# Editing a minibinder against a DUF4440 domain-containing protein

Target, a DUF4440 domain-containing protein: MTTRRHALLAAATLPAAASAASEPGWPSADEIARRVEEARAAETAFAAAFAARDVAGFRRMLAPDTIWMGKAPLHGPDAVMTAWNGLLTSPKPPFSWSPDLVLVLPSGDLARTTGPVLDPDGKVTARFQSVWRRKPAGGWEIVFDFGTEVCR

Starting binder: MSKKSFESRLSTLKYMFGGLTEEEVEEVLKNPEGYIKLYDELEEEGIDSFIDAIRIALGLPPSSKSPKIIKRYKKTLKEKEEEAK

This is the structural model for those sequences.
């Protein structure tokens, strides 16, 4: 019987990278990573509220001081909801989106989300750009939003 | 372009910088088939911006400074003037 090798330890026993302390008053790197995933989930839930024709759920994500860029800026949730009324109340959603990039500032209080906007045939027609603010009790609210065209 | 895809893309223009007003979107929706036809012609000519194609179709100045797009806008204005005679 030939000699058997026991490969009992294939993984390196590397020292854990020392966690660098964040600036005083700023969250740790681990907390920032968690907040990135919370912001991703917030954007995903926002898109889901739109798809579900959940007008109240859509409005709840808007900061009271939100500014949305349409043809001209829309200031506040009432202006946004008025401009988007047709988009929100049609029997089927006229488009869908999902985030493919989420960044959170090192201070942990602002997130930037972006991703593709798809037509009902699944074609990418635009990208959304959103900025979210973290509330003191946790959770995210939208403070800026706009879309940019994707050309063929 | 299908009517469904056209209406979907049109609906996004209201929230884009340099896009369309609600009134302009409503004007397009009065004759979506006519605007789809003109868009298809512009697309075949190489106008690859949906915003500017629809603005040209409405007789509005394009948002792009591209010489090709500006030239096509001026051509469309001349065509609309000739049709009005």
């Amino acid at each position: 019987m030939t000699t058997r090798r026991h490969a009992l330890l294939a993984a390196a026993t590397l020292p854990a990278a020392a966690s660098a302390a964040s600036e005083p008053g700023w969250p740790s790197a681990d907390e920032i990573a968690r907040r990135v995933e919370e912001a991703r989930a917030a954007e995903t839930a926002f898109a889901a509220a739109f798809a579900a024709r959940d007008v109240a759920g859509f409005r709840r994500m808007l900061a009271p001081d939100t500014i949305w860029m349409g043809k001209a800026p829309l200031h506040g949730p009432d202006a946004v909801m008025t401009a988007w009324n047709g988009l929100l109340t049609s029997p089927k959603p006229p488009f869908s989106w999902s985030p493919d990039l989420v960044l959170v500032l090192p201070s942990g209080d602002l997130a930037r989300t972006t991703g593709p906007v798809l037509d009902p045939d699944g074609k990418v027609t635009a990208r959304f750009q959103s900025v979210w603010r973290r509330k003191p009790a946790g959770g995210w609210e939208i403070v800026f939003d706009f879309g940019t065209e994707v050309c063929r | 372009m299908s009517k469904k895809s056209f209406e979907s893309r049109l609906s996004t223009l209201k929230y884009m910088f340099g896009g369309l007003t609600e009134e302009e979107v409503e004007e397009v929706l009065k004759n979506p088939e006519g605007y789809i036809k003109l868009y298809d012609e512009l697309e075949e000519e190489g106008i690859d911006s949906f915003i500017d194609a629809i603005r040209i179709a409405l007789g509005l100045p394009p948002s792009s400074k591209s010489p090709k797009i500006i030239k096509r806008y001026k051509k469309t204005l001349k065509e609309k003037e000739e049709e009005a005679k």

Every structure and binding outcome here comes from computation rather than measurement.

## Gly19Glu + Phe50Asn

The starting binder serves as the reference until a candidate beats it. Its loop residue Gly19 grazes target Lys71, and Phe50 in helix 4 makes a backbone hydrogen bond to target Glu149. Does Gly19Glu + Phe50Asn leave affinity intact?

Result: No, predicted affinity drops. The candidate has no reliable modelled placement, so contacts cannot explain why.

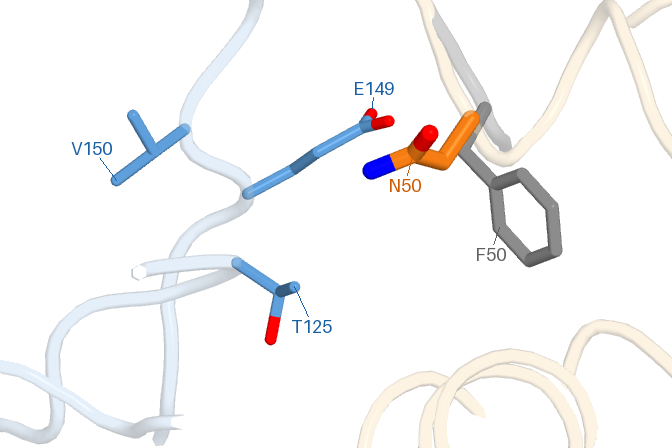
Phe50Asn near target Thr125, Glu149 and Val150, with the old side chain gray, the new orange and target residues blue. In every panel, a dashed line is a polar contact in that particular model; the text counts only contacts that most of the models share.

## Lys14Glu + Phe17Tyr

In binder helix 1, Lys14 skims target Gly70, Lys71 and Ala83, while Phe17 rests on target Met69. What do these edits do to affinity?

Result: They lower predicted affinity. No dependable complex emerges, and neither edit can be blamed individually.

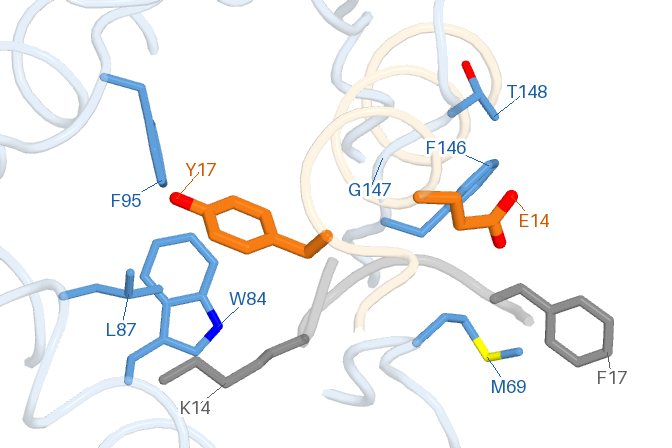
Lys14Glu + Phe17Tyr overlaid on the reference pose, near target Met69, Trp84 and Leu87.

## Ser2Arg + Ser49Phe

Both serines occupy binder loops: Ser2 brushes target Asp121, and Ser49 hydrogen-bonds to target Glu149. Does replacing them favour or disfavour binding?

Result: It disfavours predicted binding. Placement is uncertain, though losing the Ser49 hydroxyl may contribute.

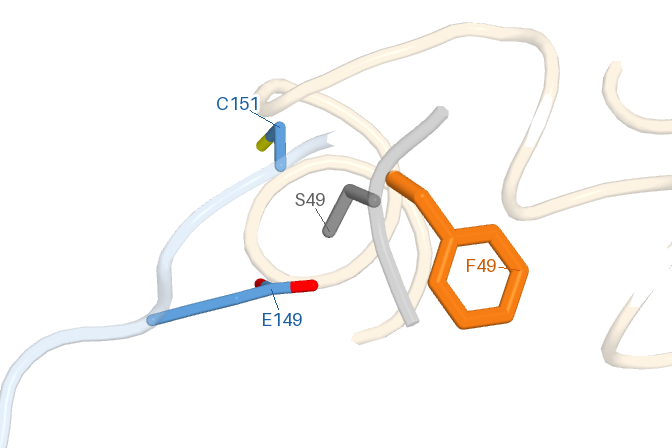
Ser49Phe overlaid on the reference pose, near target Glu149 and Cys151.

## Ser11Asp + Thr12Ser + Gly19Arg + Glu22Lys

Binder Ser11 lightly contacts target Leu87, Pro94 and Phe95, and Thr12 leans on that phenylalanine. Gly19 grazes target Lys71, while Glu22 has no steady partner. Before this candidate is ordered, should we expect binding to suffer?

Result: Yes, predicted binding suffers, with no trustworthy pose. Aspartate may suit the nonpolar patch poorly, but four simultaneous edits obscure the cause.

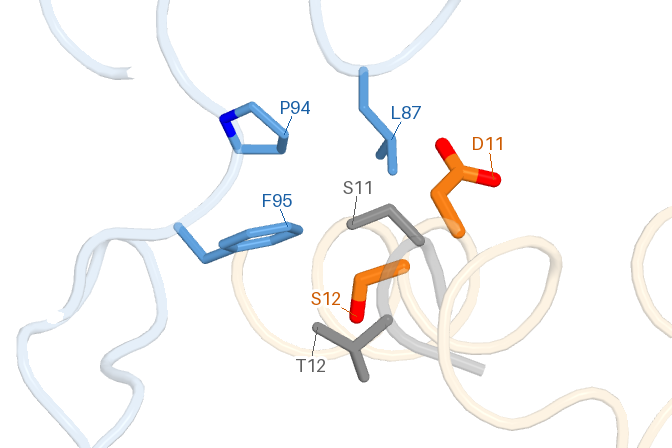
Ser11Asp + Thr12Ser beside target Leu87, Pro94 and Phe95.

## Ser8Leu + Phe17Leu

Binder Ser8 hydrogen-bonds to the backbone of target Pro94 and sits against target Asp119 and Pro120. Phe17 contacts target Met69. Does affinity survive two leucines?

Result: No, predicted affinity falls and the pose is unresolved. Leucine cannot make serine's side-chain hydrogen bond, one possible cause.

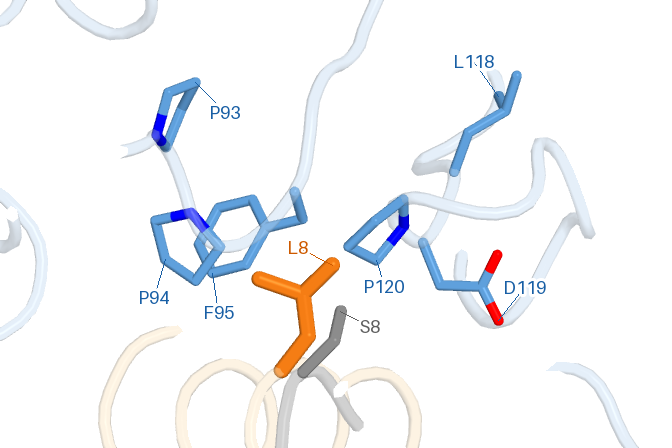
Ser8Leu overlaid on the reference pose, near target Pro94, Asp119 and Pro120.

## Thr12Pro

Binder Thr12 meets target Phe95 from within helix 1. What does proline here do to affinity?

Result: It lowers predicted affinity, leaving no convincing placement. Proline lacks a backbone amide hydrogen and probably disturbs the helix.

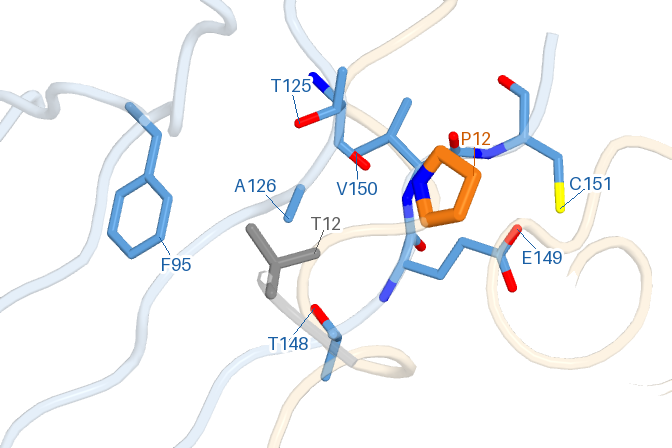
Thr12Pro overlaid on the reference pose, near target Phe95, Thr125 and Ala126.

## Glu43Leu

Glu43 in binder helix 3 forms a salt bridge with target Arg152. Does leucine favour or disfavour binding?

Result: Neither, in the prediction, so the reference stays. Leu43 makes no lasting target contact, suggesting the bridge contributes little.

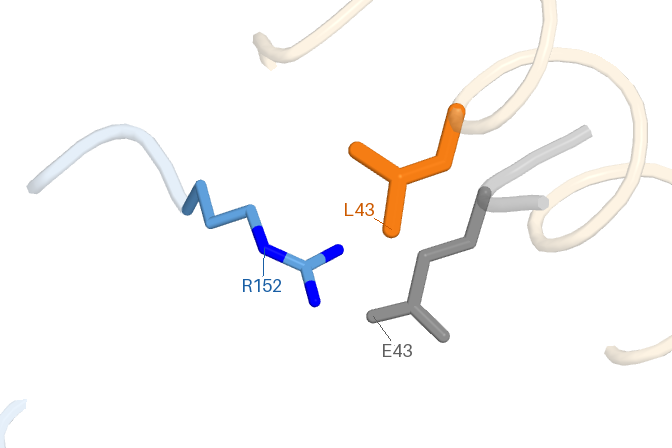
Glu43Leu beside target Arg152.

## Ser11Tyr + Phe17Tyr + Asp48Glu + Ile51Ser

Binder Ser11 skims target Leu87, Pro94 and Phe95, and Phe17 rests on target Met69. Asp48 brushes target Glu149, Cys151 and Arg152, while Ile51 lies against that glutamate and makes a backbone hydrogen bond to it. Would ordering these edits mean weaker binding?

Result: No, they help predicted binding, and this candidate becomes the reference. Tyr11 covers target Leu87 and Pro94, Tyr17 lies along target Gly147, Thr148 and Glu149, Glu48 reaches target Arg152, and Ser51 keeps the backbone bond. Binder Met16 gains contact with target Phe95 and Val117, plus a backbone-to-backbone hydrogen bond with target Gly147. Fuller nonpolar coverage plausibly helps, but no single edit earns the credit: Phe17Tyr also appears in an earlier losing pair.

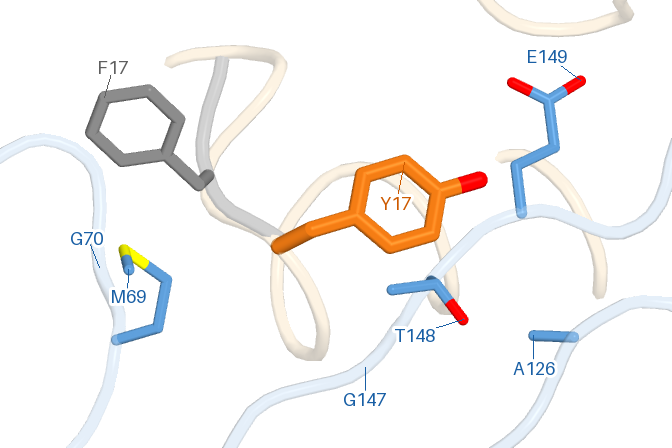
Phe17Tyr among target Met69, Gly147, Thr148 and Glu149.

## Tyr15Glu + Asp40Glu

Tyr15 in binder helix 1 presses against target Trp84 and Leu87, while Asp40 in helix 3 has no steady partner. Do two glutamates leave affinity intact?

Result: No, predicted affinity drops. Glu15 retains both neighbours and hydrogen-bonds to the tryptophan, and Glu40 stays unengaged, but binder Met16 loses its recently gained contacts. Charge beside this hydrophobic patch is probably costly.

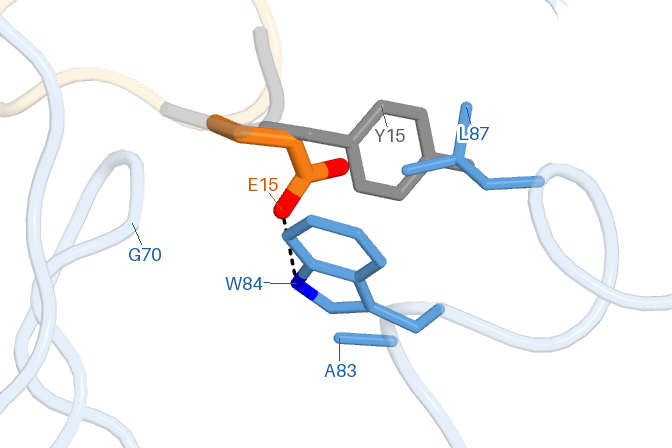
Tyr15Glu beside target Ala83, Trp84 and Leu87.

## Ser5Tyr + Arg9Tyr

Early in binder helix 1, Ser5 hydrogen-bonds to target Asp119, and Arg9 lies against target Thr125. What do two tyrosines do to affinity?

Result: They lower predicted affinity sharply, with no reliable pose. The rings may crowd the target's acidic loop, and losing a positive charge there could add to the cost.

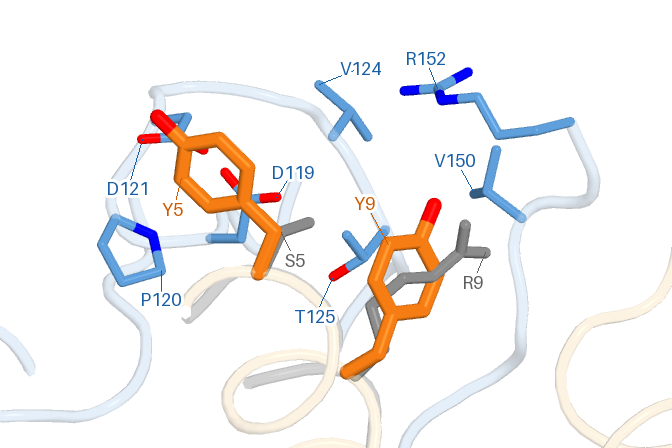
Ser5Tyr + Arg9Tyr overlaid on the reference pose, near target Asp119, Asp121 and Thr125.

## Gly19Ala + Thr21Asp

In the binder loop after helix 1, Gly19 grazes target Lys71 and Thr21 rests against it. Does this pair of edits favour or disfavour binding?

Result: It favours predicted binding and is carried forward. Ala19 makes no steady contact, while binder Asp21 and Glu24 form salt bridges with target Lys71. Charge pairing may help, although an effect of alanine on loop shape is also possible.

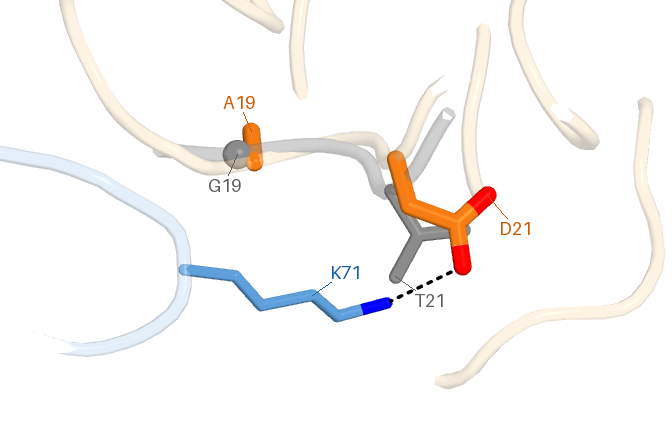
Gly19Ala + Thr21Asp beside target Lys71.

## Met16Phe + Phe50Trp

Binder Met16 nestles among target Phe95, Val117, Phe128 and Gly147, bonding to the glycine's backbone. Phe50 makes a backbone hydrogen bond to target Glu149. Before these edits go on the order sheet, do they hurt binding?

Result: No, predicted binding improves, giving a new reference. Phe16 keeps the backbone bond and contacts target Phe95, Val117 and Ala126. Trp50 spreads across target Lys123, Thr125 and Arg152, hydrogen-bonding to the threonine's backbone. Both rings plausibly fill space better, though their contributions are not separated.

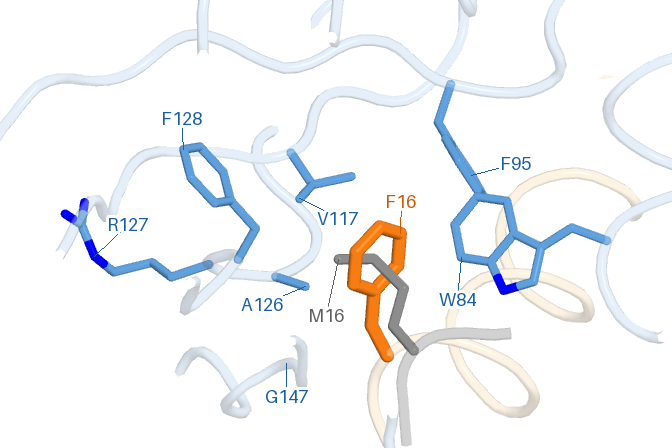
Met16Phe among target Phe95, Val117, Ala126, Phe128 and Gly147.

## Tyr15Val

Binder Tyr15 now touches target Ala83, Trp84 and Leu87, hydrogen-bonding to the alanine's backbone. Does valine leave affinity unchanged?

Result: No, predicted affinity increases, and the edit joins the reference. Val15 fits against target Trp84, Leu87 and Phe95, while binder Lys14 takes over the bond to target Ala83. A compact nonpolar side chain appears to suit this patch better than tyrosine or glutamate.

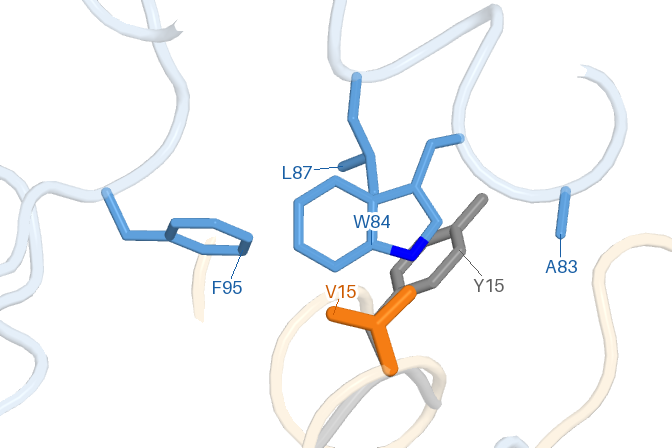
Tyr15Val among target Ala83, Trp84, Leu87 and Phe95.

## Trp50Asp

Binder Trp50 spans target Lys123, Thr125 and Arg152 and bonds to the threonine's backbone. What does aspartate do to affinity?

Result: It lowers predicted affinity. Asp50 forms a salt bridge with target Arg152, which apparently cannot replace the ring's broad contact and hydrogen bond.

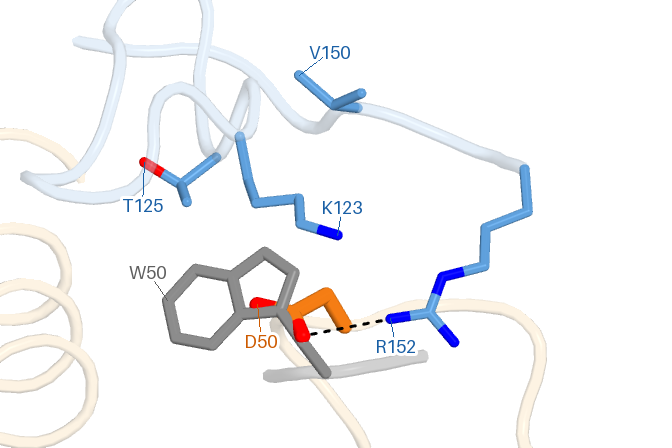
Trp50Asp beside target Lys123, Thr125 and Arg152.

## Ser5Asn + Asp21Trp

Binder Ser5 now hydrogen-bonds to target Asp121, and Asp21 only brushes target Lys71. Do these edits favour or disfavour binding?

Result: Neither, as predicted binding holds steady, and the reference stays. Asn5 preserves the hydrogen bond. Trp21 meets target Lys71 and Ala72, while binder Glu24 loses its bridge to that lysine. These changes may cancel or simply matter little.

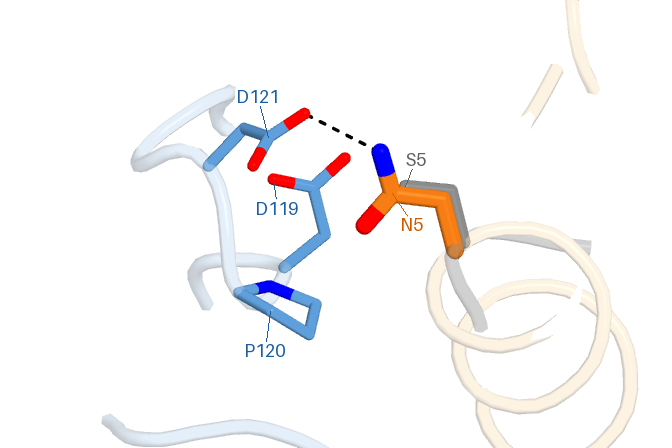
Ser5Asn beside target Asp119, Pro120 and Asp121.

## Glu24Phe

Glu24 in binder helix 2 forms a salt bridge with target Lys71. Would ordering phenylalanine here compromise binding?

Result: No, the prediction is essentially neutral, and the edit is not kept. Phe24 finds no steady partner, so this bridge seems dispensable.

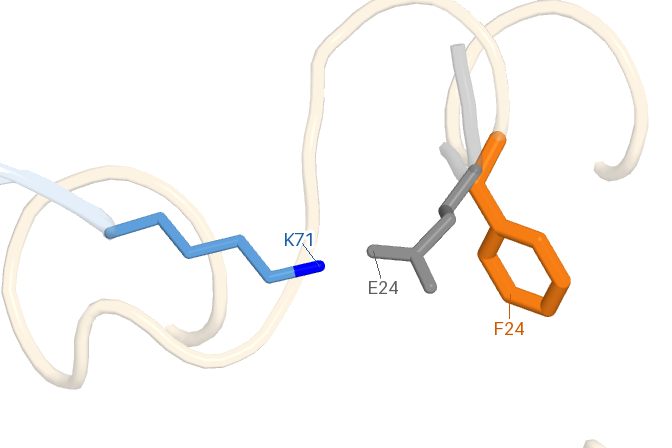
Glu24Phe beside target Lys71.

## What this target wants from a binder

The best design carries Ser11Tyr + Tyr15Val + Met16Phe + Phe17Tyr + Gly19Ala + Thr21Asp + Asp48Glu + Phe50Trp + Ile51Ser and is predicted to bind far better than the start.

Its sequence: MSKKSFESRLYTLKVFYGALDEEEVEEVLKNPEGYIKLYDELEEEGIESWSDAIRIALGLPPSSKSPKIIKRYKKTLKEKEEEAK

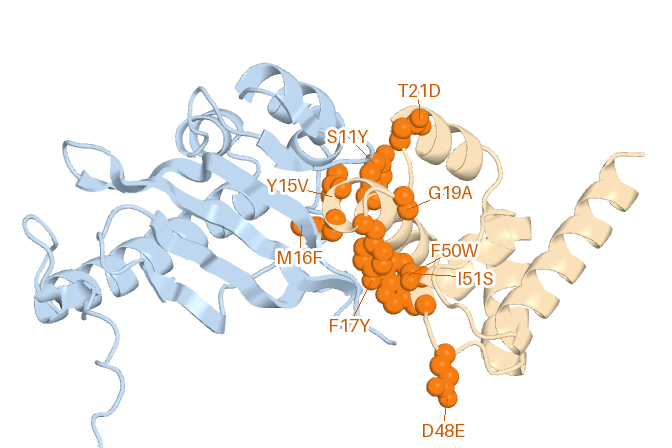
The final complex, with the target pale blue, the binder pale orange and side chains that differ from the start as orange spheres.

The predictions favour a binder whose helix 1 carries a hydrophobic centre. Compact valine at position 15, the only improvement tested alone, meets target Trp84, Leu87 and Phe95. Phenylalanine at 16 reaches target Val117 and Phe128 while bonding to the backbone of target Gly147. Tyrosines flank them, with 11 on target Leu87 and 17 bonding to the backbones of target Thr125 and Val150, though these three aromatics succeed only within grouped edits.

Beside the target's Asp119 to Asp121 loop, the predictions favour small polar residues at binder positions 5 and 8 and arginine at 9. At binder position 50, they favour a broad tryptophan ring over target Lys123, Thr125 and Arg152.

They argue against proline within helix 1 and small polar residues at 50, and more tentatively against bulk at 5 and 8 or negative charge at 11 and 15. Salt bridges from binder positions 24 and 43 appear expendable, so close nonpolar fit and hydrogen bonds to the target backbone look more worth preserving.